Mutating a minibinder against Arabidopsis DIR1

The target is the putative lipid-transfer protein DIR1 from Arabidopsis thaliana.

Target sequence: AIDLCGMSQDELNECKPAVSKENPTSPSQPCCTALQHADFACLCGYKNSPWLGSFGVDPELASALPKQCGLANAPTC

Starting binder sequence: GLEEAFEKLAKKTTDEDIRDKILDNLLAYEGKRAAAAAAGGSEEEMEEIEEAAEEAIEELEEEIERRQ

All structures and effects on binding described here are computational predictions, not measurements.

1. Problem: In the starting binder, the first template, Glu7 lies against target Trp51 and hydrogen-bonds to target Ser54, while Ile22 touches target Phe55. Does E7S with I22Y reduce binding? Solution: Yes, predicted binding falls sharply, and the template stays. The candidate cannot be placed reliably on the target, so contacts cannot show which mutation is responsible.

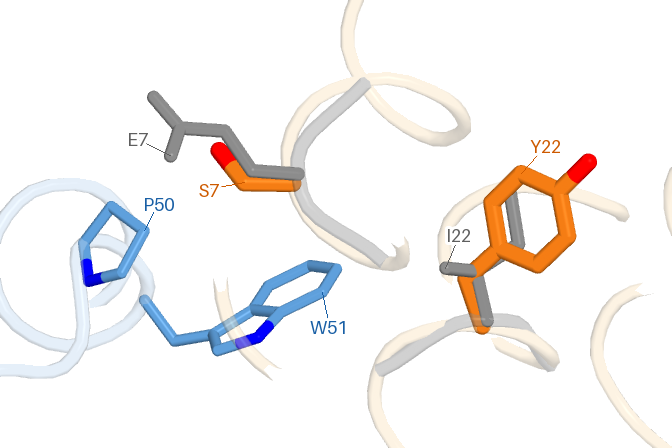
E7S and I22Y near target Pro50 and Trp51, with the old binder laid onto the new pose (old side chains gray, new ones orange, target residues blue). Only one of the repeated predictions is pictured each time, with dashes for its possible hydrogen bonds; some don't hold up in repeat predictions, and the text doesn't count them.

2. Problem: Binder Leu23, in helix 2, rests against target Lys16, Trp51 and Phe55. Would L23W hurt how this binder sticks? Solution: No, it is predicted to help, and this candidate becomes the template. Trp23 keeps those partners, reaches target Leu52 and hydrogen-bonds to target Asn13. Elsewhere, binder Asp24 and Leu27 gain contacts with target Gln9, and binder Glu30 with target Trp51. The indole probably suits this partly polar site by offering both a broad nonpolar face and a hydrogen-bond donor.

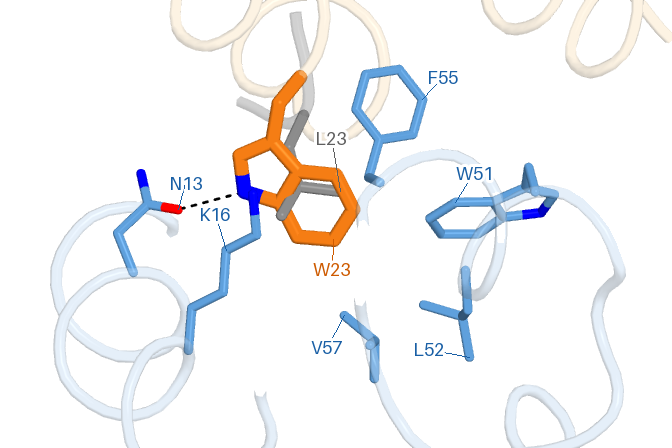
L23W with target Asn13, Lys16, Trp51, Leu52 and Phe55.

3. Problem: Binder Glu7 hydrogen-bonds to target Ser54, and binder Asp24 to target Gln9 and Asn13. Should I expect E7A with D24N to leave binding intact, or change it? Solution: Expect it to stay about the same; the template is kept. Ala7 touches target Trp51 instead of Ser54, while binder Trp23 and Glu30 lose contact with that tryptophan. Asn24 preserves the hydrogen bonds, suggesting that they need no negative charge.

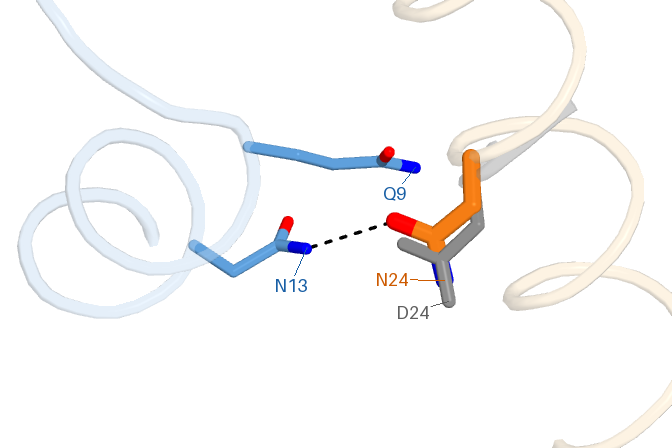
D24N with target Gln9 and Asn13.

4. Problem: Binder Glu3 touches target Trp51, and binder Arg19 hydrogen-bonds to the backbone of target Ser54. After E3V and R19Y, how well does this binder bind? Solution: Far less well, by prediction, so neither is kept. No dependable bound structure emerges. Tyrosine may be unable to reproduce arginine's long, flexible reach to the backbone, but its effect cannot be separated from that of E3V.

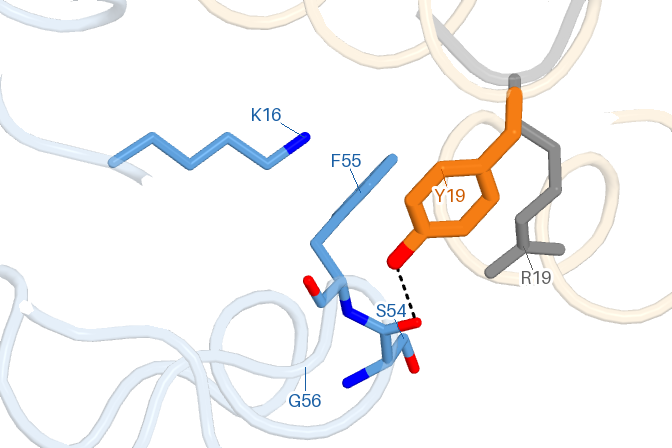
R19Y with target Lys16, Ser54, Phe55 and Gly56.

5. Problem: In helix 2, binder Asp24 hydrogen-bonds to target Gln9 and Asn13, and binder Gly31 grazes target Ile2, Asp3 and Leu4. Does D24Q with G31V reduce binding? Solution: No, predicted binding holds, and the template stays. Gln24 keeps the bonds, and Val31 sits more fully against glycine's neighbours. That gain may be offset as binder Glu30 loses its bond to target Tyr46 and binder Lys32 leaves target Ile2.

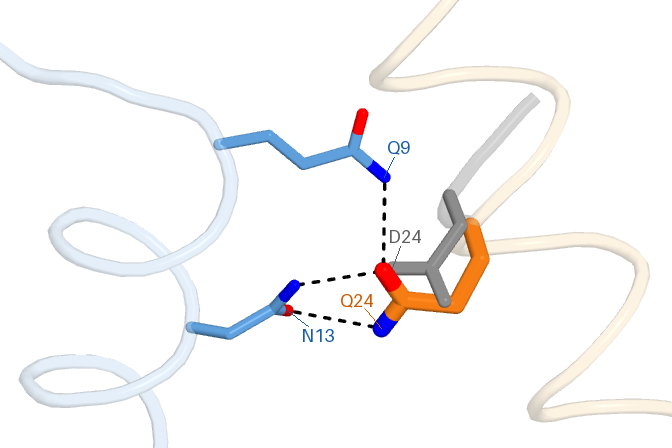
D24Q with target Gln9 and Asn13.

6. Problem: Binder Trp23 contacts target Asn13, Lys16, Trp51, Leu52 and Phe55, and binder Leu27 meets target Gln9 and Leu12. Would W23L with L27F hurt how this binder sticks? Solution: Yes, it is predicted to hurt greatly, and both are dropped. The placement is too uncertain to read contacts from. Losing the indole probably costs something, but the starting binder docks with Leu23, so the bulkier Phe27 may also fit poorly.

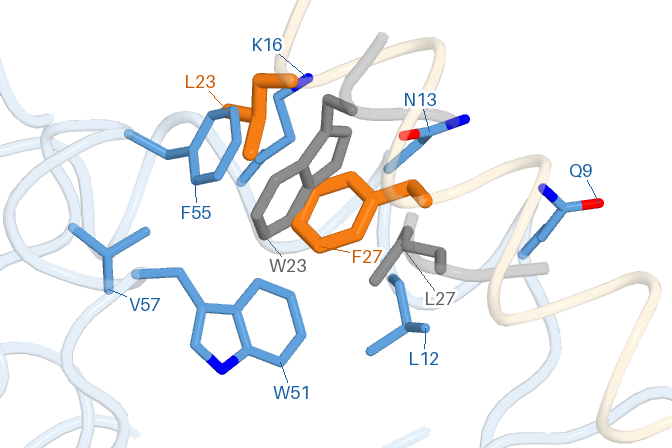
W23L and L27F with target Gln9, Leu12, Asn13, Lys16, Trp51 and Phe55.

7. Problem: Binder Ala34, further along helix 2, only brushes target Leu4. Should I expect A34Q to leave binding intact, or change it? Solution: Expect it to remain intact, with no change of template. Gln34 settles against Leu4 and hydrogen-bonds to the backbone of target Cys5. Two lost hydrogen bonds may cancel the benefit: binder Arg19 to target Ser54, and the binder's Asp24 side chain to target Gln9.

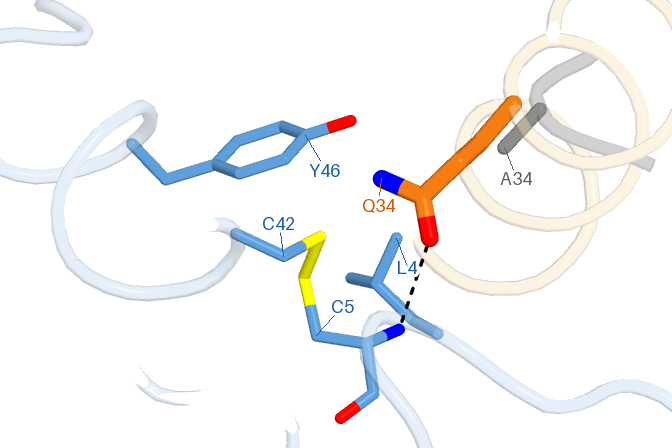
A34Q with target Leu4, Cys5, Cys42 and Tyr46.

8. Problem: Binder Phe6, in helix 1, makes only glancing contact with target Phe55, while binder Trp23 lies against that ring and its neighbours. After F6V and W23L, how well does this binder bind? Solution: Much less well in the prediction, so the template stands. No reliable complex forms. Besides the loss of the indole, shrinking Phe6 may loosen the binder's own core, though no contacts confirm this.

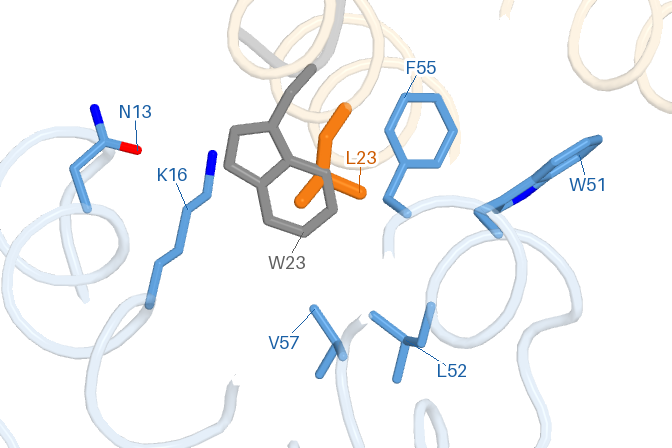
W23L with target Asn13, Lys16, Trp51, Leu52 and Phe55.

9. Problem: Binder Glu7 touches and hydrogen-bonds to target Ser54. Does E7A alone reduce binding? Solution: No, computed binding holds, and the template is unchanged. Ala7 meets target Trp51, while binder Glu30 loses contact with that ring. The bond from Glu7 appears dispensable in this template.

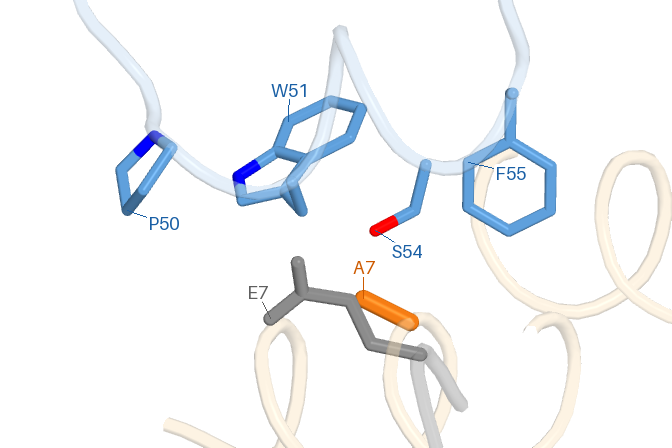
E7A with target Pro50, Trp51, Ser54 and Phe55.

10. Problem: Binder Glu30 lies against target Leu4 and Trp51 and hydrogen-bonds to target Tyr46; binder Gly31 skims target Ile2, Asp3 and Leu4. Would E30V with G31P hurt how this binder sticks? Solution: Yes, it is predicted to hurt, and neither is kept. Val30 scarcely reaches Tyr46, and although Pro31 meets Leu4, contacts with target Ile2, Gln9 and Ser54 thin out. Valine may be too short, proline may distort helix 2, or both.

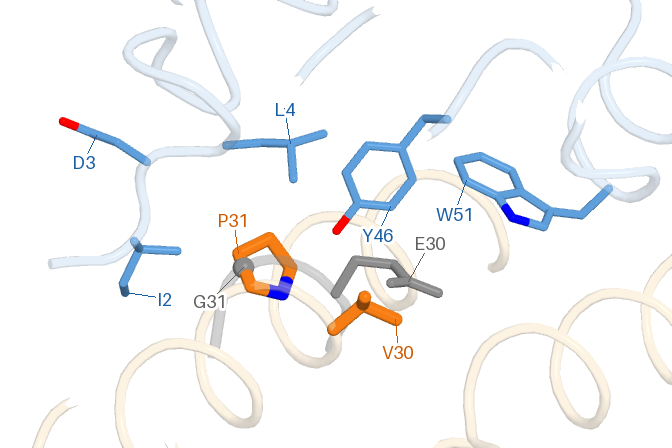
E30V and G31P with target Ile2, Asp3, Leu4, Tyr46 and Trp51.

11. Problem: Binder Lys21 has no consistent target partner, and binder Ala34 grazes target Leu4. Should I expect K21R with A34Q to leave binding intact, or change it? Solution: Expect a slight change for the better; both enter the template. Gln34 rests on Leu4 and hydrogen-bonds to target Tyr46 and the backbone of target Cys5. Arg21 finds no steady partner, yet A34Q alone is neutral, so any contribution from K21R is presumably indirect.

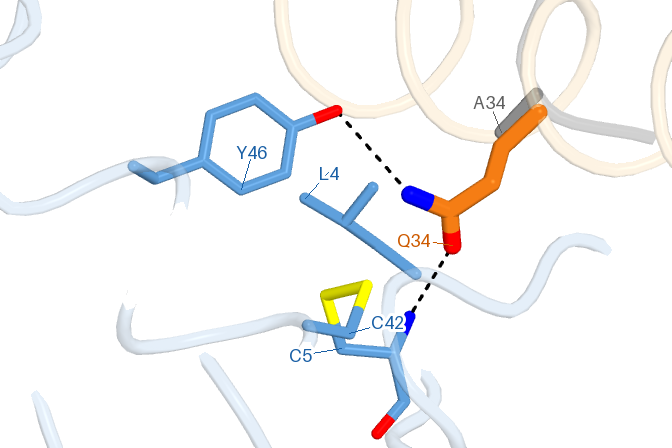
A34Q with target Leu4, Cys5, Cys42 and Tyr46.

12. Problem: Binder Glu7 now touches target Trp51 and hydrogen-bonds to target Ser54, which binder Lys11 hardly reaches. After E7A and K11E, how well does this binder bind? Solution: About as well as before, by prediction, so the template stays. Ala7 keeps the Trp51 contact, while binder Trp23 loses target Trp51 and Leu52. Glu11 takes over the bond to Ser54, which may compensate.

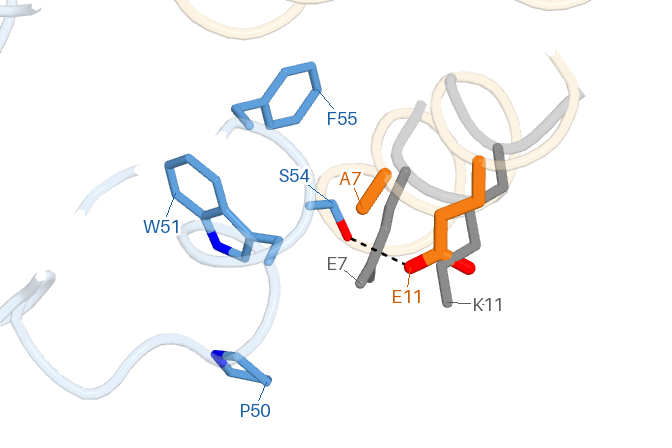
E7A and K11E with target Pro50, Trp51, Ser54 and Phe55.

13. Problem: In the same template, binder Glu7 contacts target Trp51 and Ser54. Does E7A by itself reduce binding? Solution: Yes, predicted binding drops, and Glu7 stays. Ala7 touches only Trp51, and binder Trp23 trades target Leu52 for Val57. The unreplaced bond to Ser54 may matter here, but candidate 9 tolerates its loss, so the contacts do not fully explain the result.

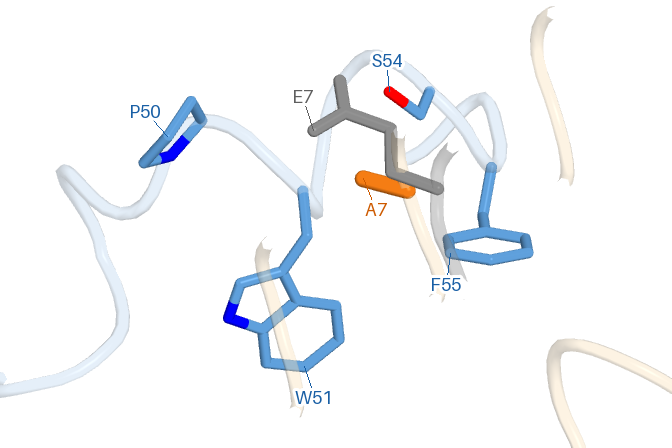
E7A with target Pro50, Trp51, Ser54 and Phe55.

14. Problem: Binder Asp24 hydrogen-bonds to target Gln9 and Asn13. Binder Glu30 sits among target Leu4, Tyr46 and Trp51, hydrogen-bonding to the tyrosine. Would D24N with E30L hurt how this binder sticks? Solution: No, it is predicted to help greatly, and both join the template. Asn24 keeps its bonds and lies more snugly against Gln9, while Leu30 keeps the same neighbours without the hydrogen bond. Leucine plausibly avoids burying a charge in a nonpolar patch while reaching further than valine. The neutral result of candidate 3, which includes D24N, hints at E30L, but no candidate isolates it.

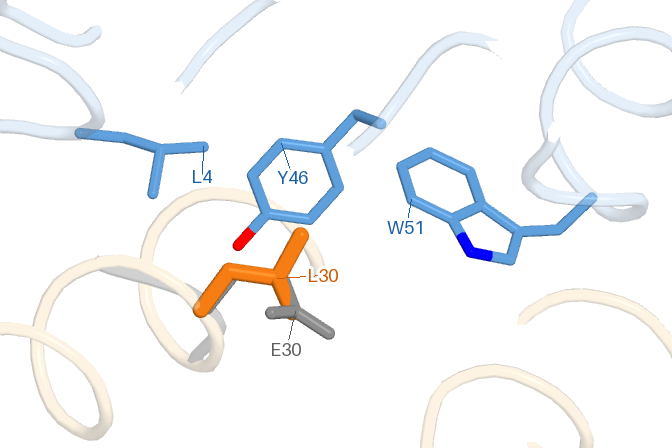
E30L with target Leu4, Tyr46 and Trp51.

15. Problem: Binder Ala28 lightly brushes target Ile2 and Gln9, and binder Lys32 leans on that same isoleucine. Should I expect A28L with K32R to leave binding intact, or change it? Solution: Expect a slight improvement, and both are carried forward. Leu28 and Arg32 each lie against Ile2. Fuller cover of this nonpolar side chain may explain the gain, though the two mutations are not separated.

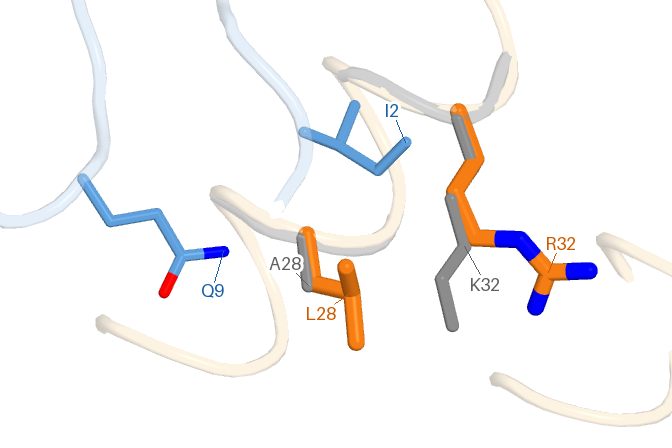
A28L and K32R with target Ile2 and Gln9.

16. Problem: Binder Glu7 still contacts target Trp51 and Ser54, while binder Ala39 makes no lasting target contact. After E7A and A39S, how well does this binder bind? Solution: It is predicted to bind about as well, and the template stays. Ala7 retains only Trp51, which binder Trp23 lets go, and Ser39 gains no partner. The contacts do not explain the difference from candidate 13.

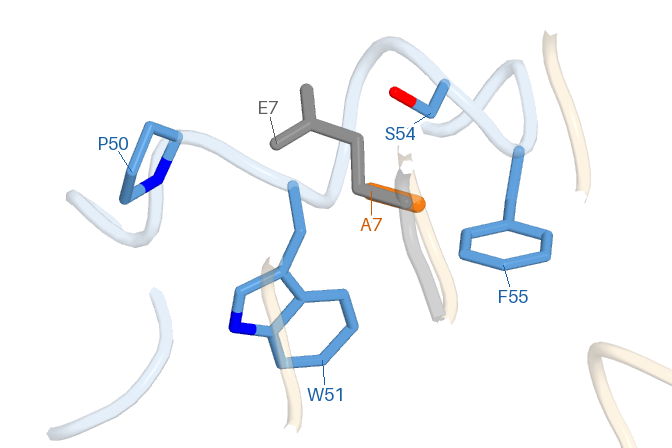
E7A with target Pro50, Trp51, Ser54 and Phe55.

17. Problem: Binder Glu3 touches target Trp51. Binder Trp23 hydrogen-bonds to target Asn13 and rests against target Lys16, Trp51 and Phe55. Does E3L with W23Q reduce binding? Solution: Yes, predicted binding falls steeply, and neither is kept. Leu3 still meets Trp51. Gln23 keeps Phe55 and hydrogen-bonds to Lys16, which also gains a salt bridge from binder Asp20, but it misses Asn13 and Trp51. Polar contacts probably cannot replace the large ring, although E3L may share the blame.

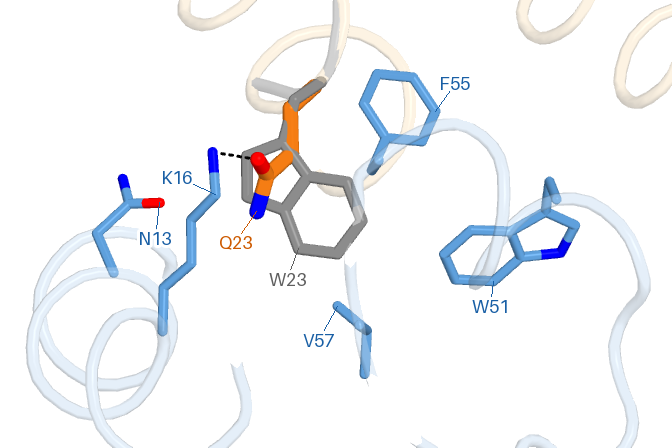
W23Q with target Asn13, Lys16, Trp51 and Phe55.

The best design is candidate 15, which carries K21R, L23W, D24N, A28L, E30L, K32R and A34Q. It is predicted to bind far better than the starting binder, and its interface is modelled with confidence.

Final binder sequence: GLEEAFEKLAKKTTDEDIRDRIWNNLLLYLGRRQAAAAAGGSEEEMEEIEEAAEEAIEELEEEIERRQ

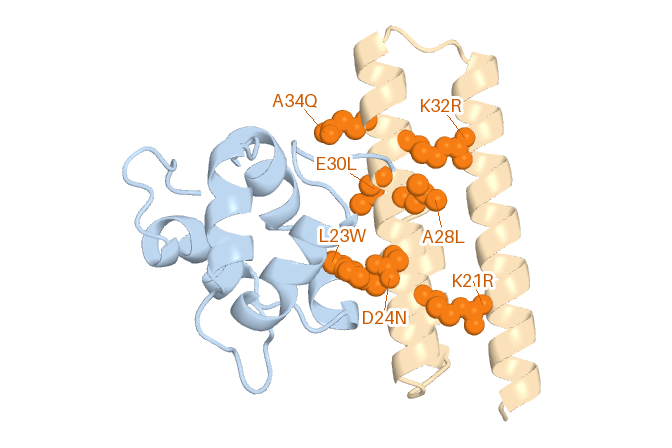
The final complex, with the target pale blue, the binder pale orange and the side chains that differ from the start as orange spheres.

The predictions favor a binder that covers target Trp51 and Phe55 with nonpolar surface. Tryptophan at binder position 23 has the clearest support, touching both rings while hydrogen-bonding to target Asn13, and binder Ala10, Ile22 and Leu26 add to the cover. The best design also uses leucines at position 27 against target Gln9 and Leu12, at 28 against target Ile2, and at 30 among target Leu4, Tyr46 and Trp51, though the evidence for these comes from paired mutations.

Around this core, the favored binder has polar side chains that reach specific target partners: Asn24 to Asn13, Gln34 to the Cys5 backbone, and Glu7 and Arg19 to Ser54, with Arg32 lying along Ile2. Alanine at binder position 7 is usually tolerated but brings no predicted gain. The predictions argue against replacing binder Trp23 with leucine or glutamine. They also suggest caution with valine at 3, 6 or 30, leucine at 3, serine at 7, tyrosine at 19 or 22, phenylalanine at 27 and proline at 31, each of which appears only in an unfavorable pair.